Minibinder design against the S-fimbrial subunit SfaA

The target is SfaA, a protein subunit of the hair-like S fimbriae of certain Gammaproteobacteria.

Target sequence: MKKLAIAVSLATVLGSVNLAQAVSTGTITFNGELTANTCDVSVNGQGANATVVLPTVGTNQLTAAGQTAGRTNFNMALTNCSGTLQTASAYFEAGSSVDLATGRLKNTTGTATLVALQLRDGSSASQAVIKVGNSSQRRDTTYLDVASGSAVLPYEVEYYANGLTTAGTVVSSVVYSIQYM

The site is a patch of beta strands and their flanking loops, largely polar and rich in asparagine, serine and threonine. The binder, a 67-residue miniprotein, meets it mainly with its third strand and its helix.

Starting design: MIEIELEKKKDKEGNPVYYLKIRADGLEAPMYVLDDGDDEHIIENMEQGIKIFLSVLKEKIEKEKKQ

A model of the two together, with the target as the first chain:
Amino acid sequence: MKKLAIAVSLATVLGSVNLAQAVSTGTITFNGELTANTCDVSVNGQGANATVVLPTVGTNQLTAAGQTAGRTNFNMALTNCSGTLQTASAYFEAGSSVDLATGRLKNTTGTATLVALQLRDGSSASQAVIKVGNSSQRRDTTYLDVASGSAVLPYEVEYYANGLTTAGTVVSSVVYSIQYM
Amino acid sequence: MIEIELEKKKDKEGNPVYYLKIRADGLEAPMYVLDDGDDEHIIENMEQGIKIFLSVLKEKIEKEKKQ
């Protein structure tokens, strides 16, 4: 009778699970906090969503890997900052327009080849390169003071050559968030 | 009082940069603008930075008046 064999097999399987009497257990405690501390953000005076226009440059400035051109400032206005947080920085998120291996933005819909966009910290003397999508941005960025309720976060964008570029358009995007300390 | 500092410097790689620092009422915005040899582009970068700073300062002053 097939029905009796099935019932016995199910009971045996359950009994076998109970025989694993491992006593090596422990507790990992995760402590965190959600806060309502945020700022209002406007990029180049255009609200939360903005367009930054780079200058037209000749491909003769972008003929070999590592060359850059057209470095253009963009600034984030932080206002109405609240809560107990003292400092803020932008965090540029991973996404379909981001080359995670390099931390640069891809030319997604533009026609120029072998060109990317590179972001930099506009407030530091070194104007350090920002690795977009990389969690190093949580430690390796300049946090500016928001304790007074406001700040201006300066950033830069530039063309970056991956080789001998070709003429055409360059179009990209990035999602950002504001990180606080 | 609004204070503006402008200084031509070199970055660590020897590139000429303009250091623009604006301060008012505890708001401070240190900015670097590359001297790429395109005077109109350099001025546009500086103007944009100053405009953003002033817009933040204006909102801060207006908020203080409403309180």

All structures here are computed, and every binding outcome is inferred from them without any measurement. Each variant is made from the best design so far and compared with it.

1. Provided L27N and Q48I are both present, the binder's hold on the target is predicted to loosen greatly. In the starting design, strand residue Leu27 rests against target Ser150 and Ala151, and helix residue Gln48 hydrogen-bonds to target Asn44 and Asn75. The variant has no reliable docked position. One replacement makes a nonpolar contact polar and the other removes a hydrogen-bonding group, so either could be responsible.

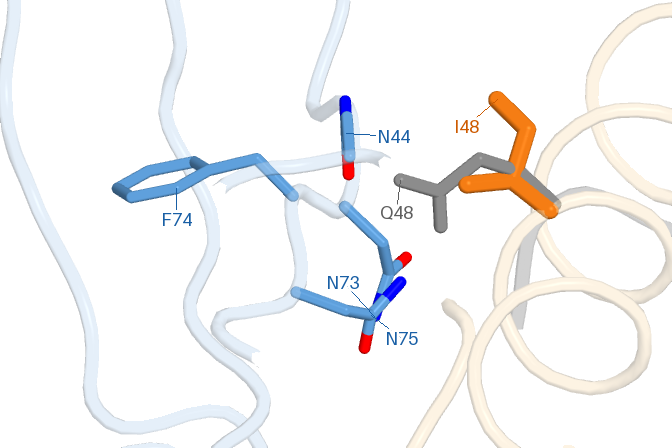
Q48I beside target Asn44, Asn73 and Asn75, with the old side chain in gray, the new one in orange and target residues in blue. Dashes in these pictures mark polar contacts in a single prediction; the text follows the consensus of the predictions, so the two can differ.

2. Note on L27Y with L34E: predicted binding goes down. Binder Tyr27 keeps the contacts with target Ser150 and Ala151, Glu34 still lies against target Arg71, and binder Lys60 gains a hydrogen bond to target Ser148. These contacts do not explain the decline. Although glutamate complements arginine in charge, no salt bridge appears.

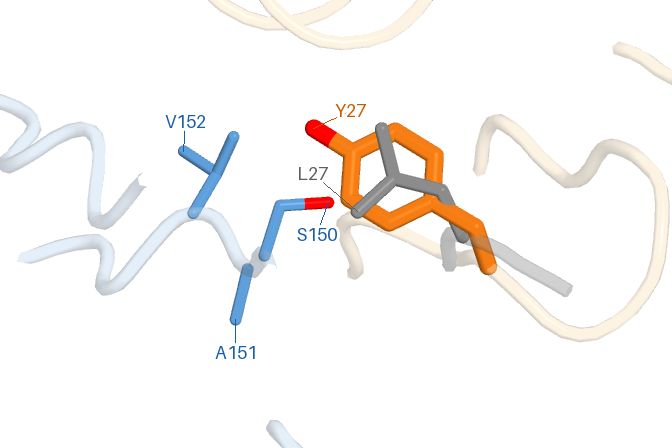
L27Y beside target Ser150, Ala151 and Val152.

3. The Y32L and F53Y variant probably binds far less strongly. Binder Tyr32 normally spreads over the target loop at Ser123, Ser124, Ala125 and Gln127, with hydrogen bonds involving the backbone to Asn73 and Gly122. Binder Phe53 only grazes target Val152. The variant cannot be placed with confidence. Leucine may be too small to cover the loop, or the new hydroxyl at 53 may disturb the binder's own packing.

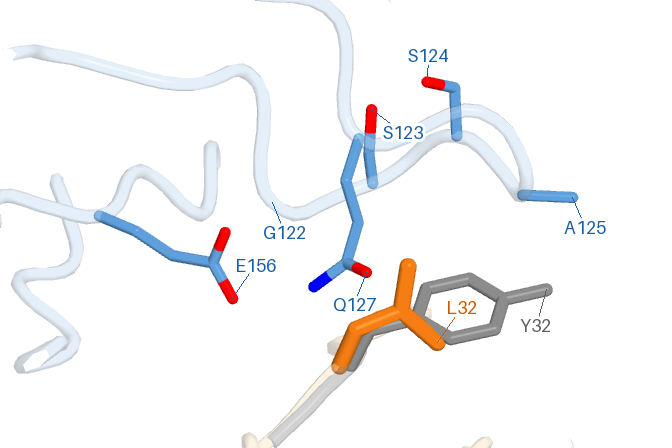
Y32L near target Gly122, Ser123, Ser124, Ala125 and Gln127.

4. Modelling V56I with E59N suggests poorer binding to the target. On the binder helix, Val56 contacts target Ala77, Thr79 and Val152, whereas Ile56 keeps only the first two. Glu59 leans on target Thr79, but the shorter Asn59 makes no lasting contact. The thinner packing may account for the loss.

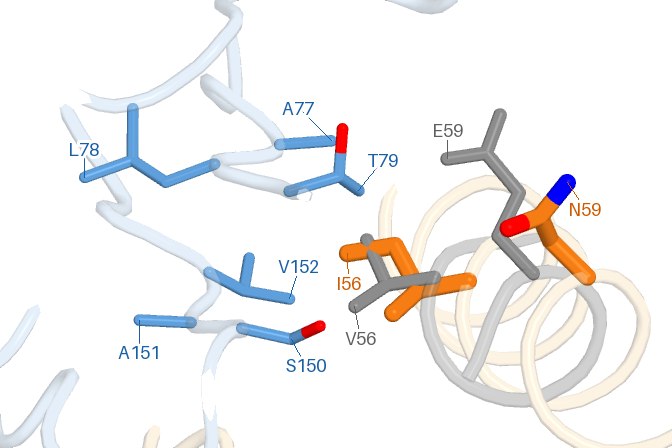
V56I and E59N near target Ala77, Thr79 and Val152.

5. With D11L and A29R present, the binder's hold is expected to loosen sharply. Binder Asp11, in the first strand, only brushes target Ala125 and Gln127, while Ala29, in the third, sits against target Val152. No dependable complex emerges. A long, charged arginine plausibly fits badly against valine, though its effect cannot be separated from that of Leu11.

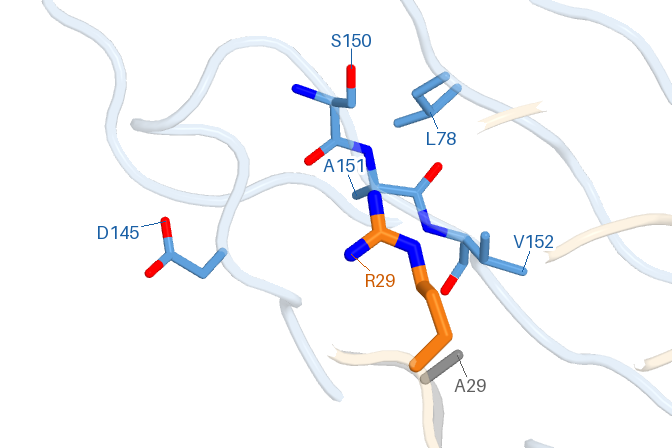
A29R near target Ser150, Ala151 and Val152, with the variant overlaid on the earlier design's pose.

6. Note on P30K with E59Q: predicted binding goes up. Binder Lys30, like the proline before it, only skims target Gly122, Ser123 and Pro154, and Gln59 rests on target Thr79 as glutamate did. The contacts offer no explanation. Removing proline restores a backbone NH and may steady the third strand, while glutamine keeps glutamate's reach without its charge. Both replacements are carried forward in the new best design so far.

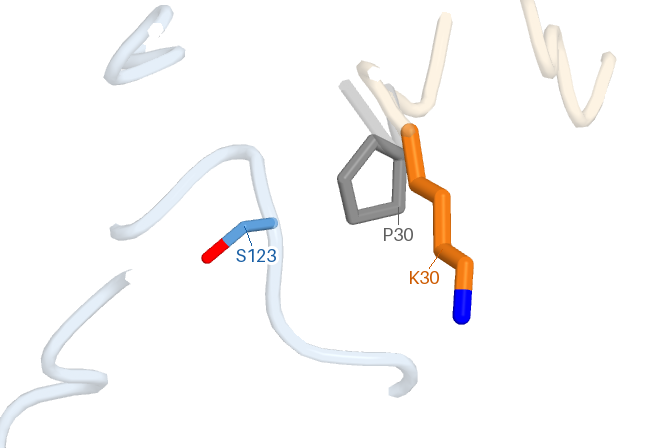
P30K near target Ser123.

7. The Y32H and H41L variant probably binds much less strongly. It gives up the broad ring of binder Tyr32 along with His41, a helix residue that fits against target Pro55, Gly70 and Thr72 and hydrogen-bonds to Thr72. Its placement on the target is uncertain. Histidine at 32 offers less surface, and leucine at 41 has no side-chain group for that hydrogen bond, so both may contribute.

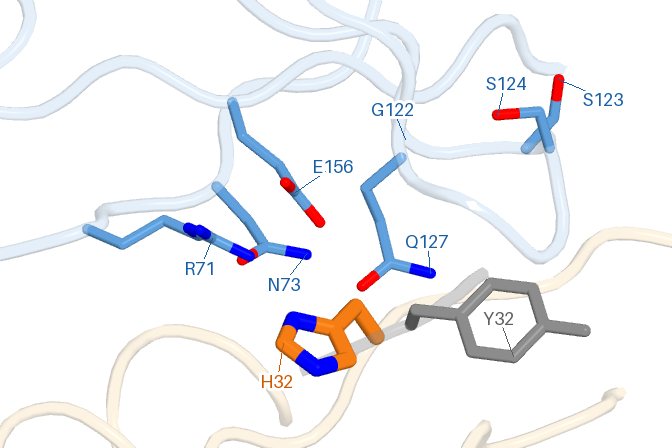
Y32H near target Asn73, Gly122, Ser123, Ser124 and Gln127, with the variant overlaid on the earlier design's pose.

8. Modelling F53V with Q59E suggests far poorer binding to the target. Beforehand, binder Gln59 contacts target Thr79 and Phe53 hardly reaches target Val152. Afterwards, no trustworthy pose is found. Since the starting design docks with Glu59, suspicion falls more on Val53. The phenyl ring may support the binder's fold, with valine leaving a cavity.

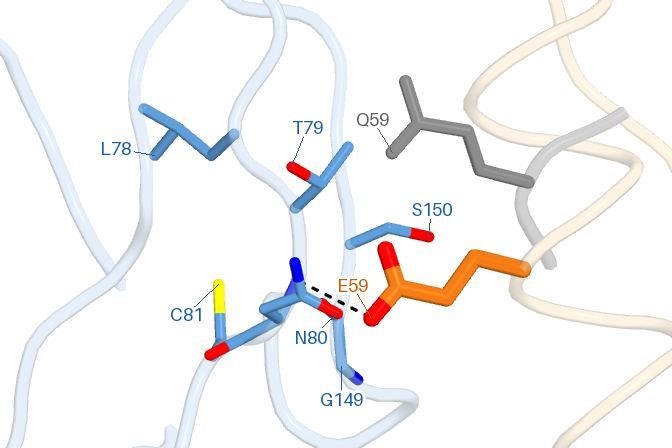
Q59E near target Leu78, Thr79 and Asn80.

9. Provided D11S and I52L are both present, the binder's hold is predicted to loosen markedly. Helix residue Ile52 spans target Asn44, Asn75, Ala77 and Val152, but Leu52 retains only Asn75 and Ala77. Binder Ser11 still brushes target Ala125 and loses aspartate's faint contact with Gln127. Leucine and isoleucine are the same size, so the lost packing hints that branching matters at 52, although Ser11 may share the blame.

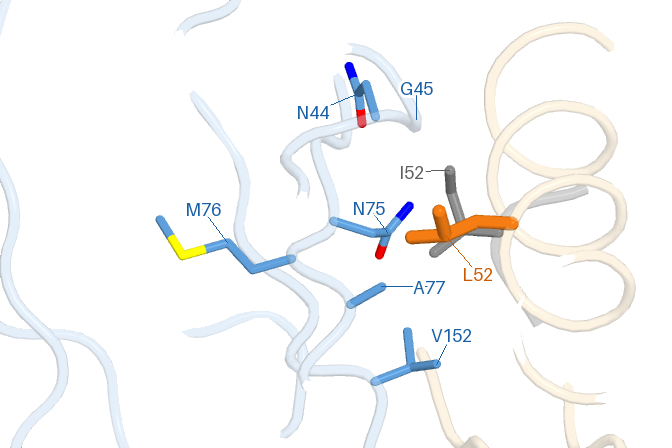
I52L among target Asn44, Asn75, Ala77 and Val152.

10. Note on M31E with L34F: predicted binding stays about the same. Binder Glu31 keeps methionine's contact with target Pro154 and adds a hydrogen bond to Asn75, while Phe34 lies on target Arg71 as leucine did. The new bond may merely repay the cost of drawing a charge out of water, or the two replacements may offset each other. Neither is kept.

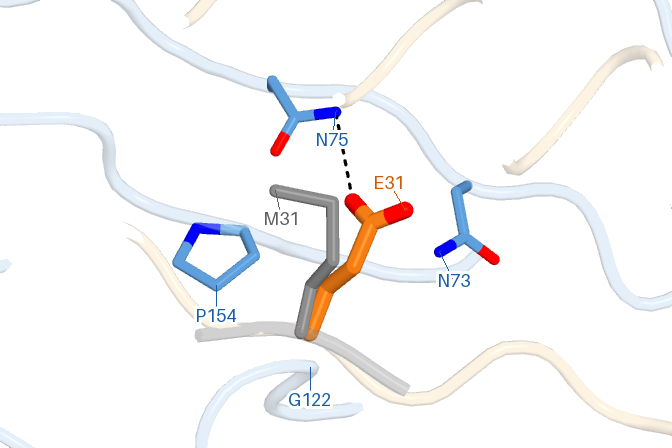
M31E near target Asn73, Asn75 and Pro154.

11. The A29I and V33P variant probably binds far less strongly. In the best design so far, binder Ala29 meets target Val152 and Val33 only lightly touches target Asn73. The variant has no convincing docked arrangement. Proline could distort the strand right beside binder Tyr32, so this result says little about isoleucine at 29 alone.

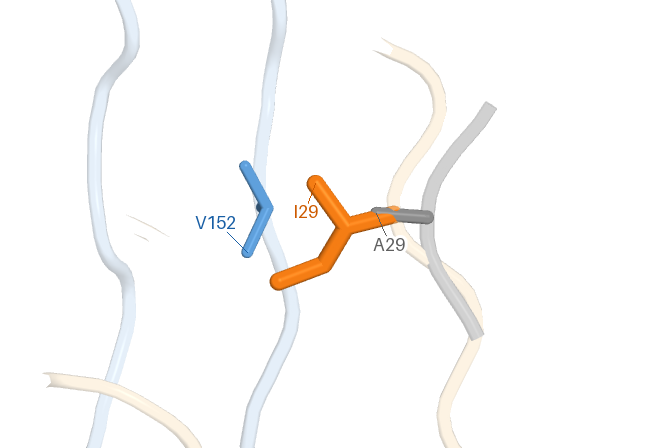
A29I beside target Val152, with the variant overlaid on the earlier design's pose.

12. Modelling K12E with A29L suggests better binding to the target. Binder Leu29 reaches target Pro154 as well as Val152, and loop residue Glu12 touches target Ser126 as lysine did. Binder Leu27 and Met31 pick up contacts with target Ala151 and Asn73, respectively. In exchange, binder Tyr32 loses its backbone bond to target Gly122 and its contact with Ser124, and binder Asn45 leaves target Thr72. Fuller coverage of the nonpolar valine and proline is a plausible cause of the gain, though the charge reversal at 12 may also help. Both replacements join the best design so far.

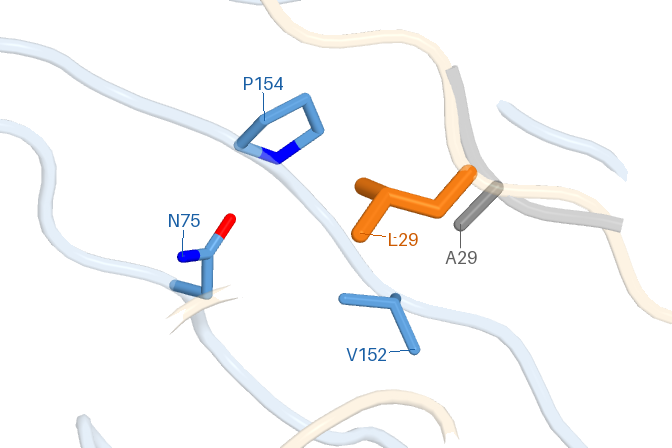
A29L near target Asn75, Val152 and Pro154.

13. With E12D and Q48R present, the binder's hold is expected to stay roughly unchanged. Binder Asp12 touches target Ala125 in addition to Ser126, and Tyr32 regains target Ser124. Binder Arg48 trades glutamine's hydrogen bond to target Asn44 for one to the backbone of Asn73, so a long polar side chain seems able to find different partners here. The replacements are not carried forward.

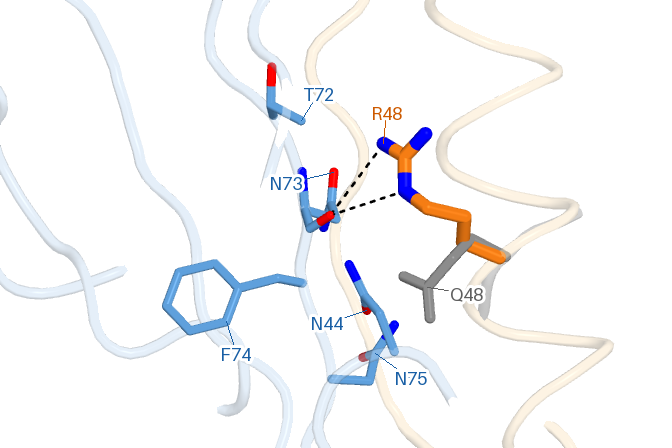
Q48R near target Asn44, Asn73 and Asn75.

14. Note on D11I with L34V: predicted binding goes down. Binder Asp11 faintly touches target Arg71 and Gln127, whereas Ile11 makes no stable contact, and neighbouring Glu12 loses target Ser126. Binder Val34 still meets target Arg71. The loop around 12 may shift once the aspartate is gone, or valine may cover the arginine less well than leucine.

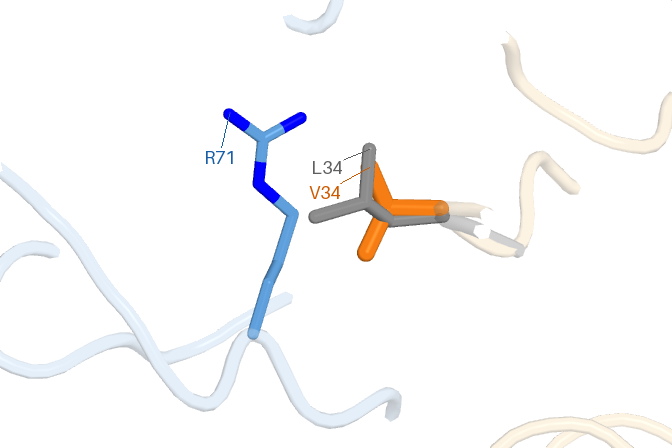
L34V beside target Arg71.

15. The L27Q and L29M variant probably binds much less strongly. Binder Gln27 exchanges leucine's packing on target Ser150 and Ala151 for hydrogen bonds to Ser148 and Ser150, and Met29 keeps target Val152 but loses Pro154. Binder Tyr32 recovers its backbone bond to target Gly122 and contacts with Ser123 and Ser124. These gains apparently fail to make up for the lost nonpolar packing.

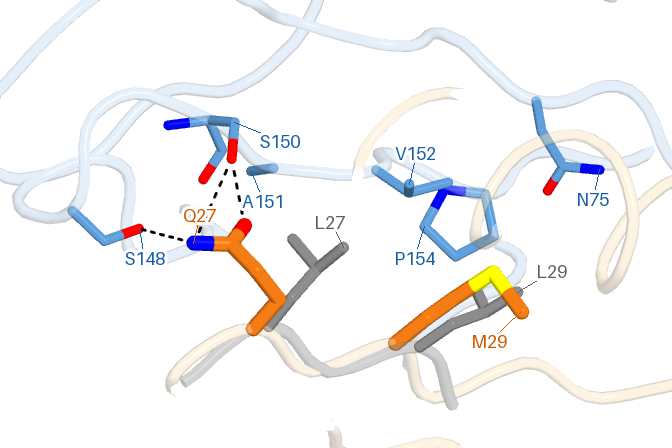
L27Q and L29M near target Ser148, Ser150, Ala151, Val152 and Pro154.

The best design overall is variant 12, which carries K12E, A29L, P30K and E59Q. It is predicted to bind far better than the starting design, with a confidently modelled interface.

Final design: MIEIELEKKKDEEGNPVYYLKIRADGLELKMYVLDDGDDEHIIENMEQGIKIFLSVLKQKIEKEKKQ

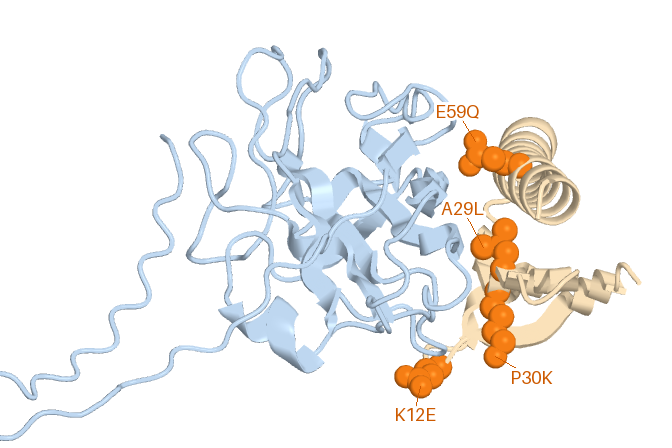
The final complex, with the target in pale blue, the binder in pale orange and the side chains that differ from the start as orange spheres.

Because all replacements come in pairs, preferences at single positions remain inferences. On the binder's third strand, the predictions favor leucines at 27 and 29 to cover target Ser150, Ala151, Val152 and Pro154, and tyrosine at 32 against Asn73, Ala125 and Gln127. Position 34 appears to suit a sizeable nonpolar side chain, leucine or phenylalanine, over target Arg71. The best design also has lysine at 30 and an acidic residue at 12, next to target Ser126.

On the helix, the predictions favor polar side chains facing polar target residues: His41 at Thr72, Asn45 at Asn73, and glutamine or perhaps arginine at 48. Beta-branched Ile52 and Val56 cover target Ala77 and Val152. Gln59 is retained, though it is not among the main final contacts, and Lys63 hydrogen-bonds to target Asn80.

The predictions argue against polar groups at 27, arginine at 29, smaller side chains at 32, proline within the third strand, and even conservative swaps at 52 and 56. They also favor keeping binder Asp11 and Phe53, despite their slight contact with the target. An added hydrogen bond appears to be a poor trade for well-fitted nonpolar packing at this site.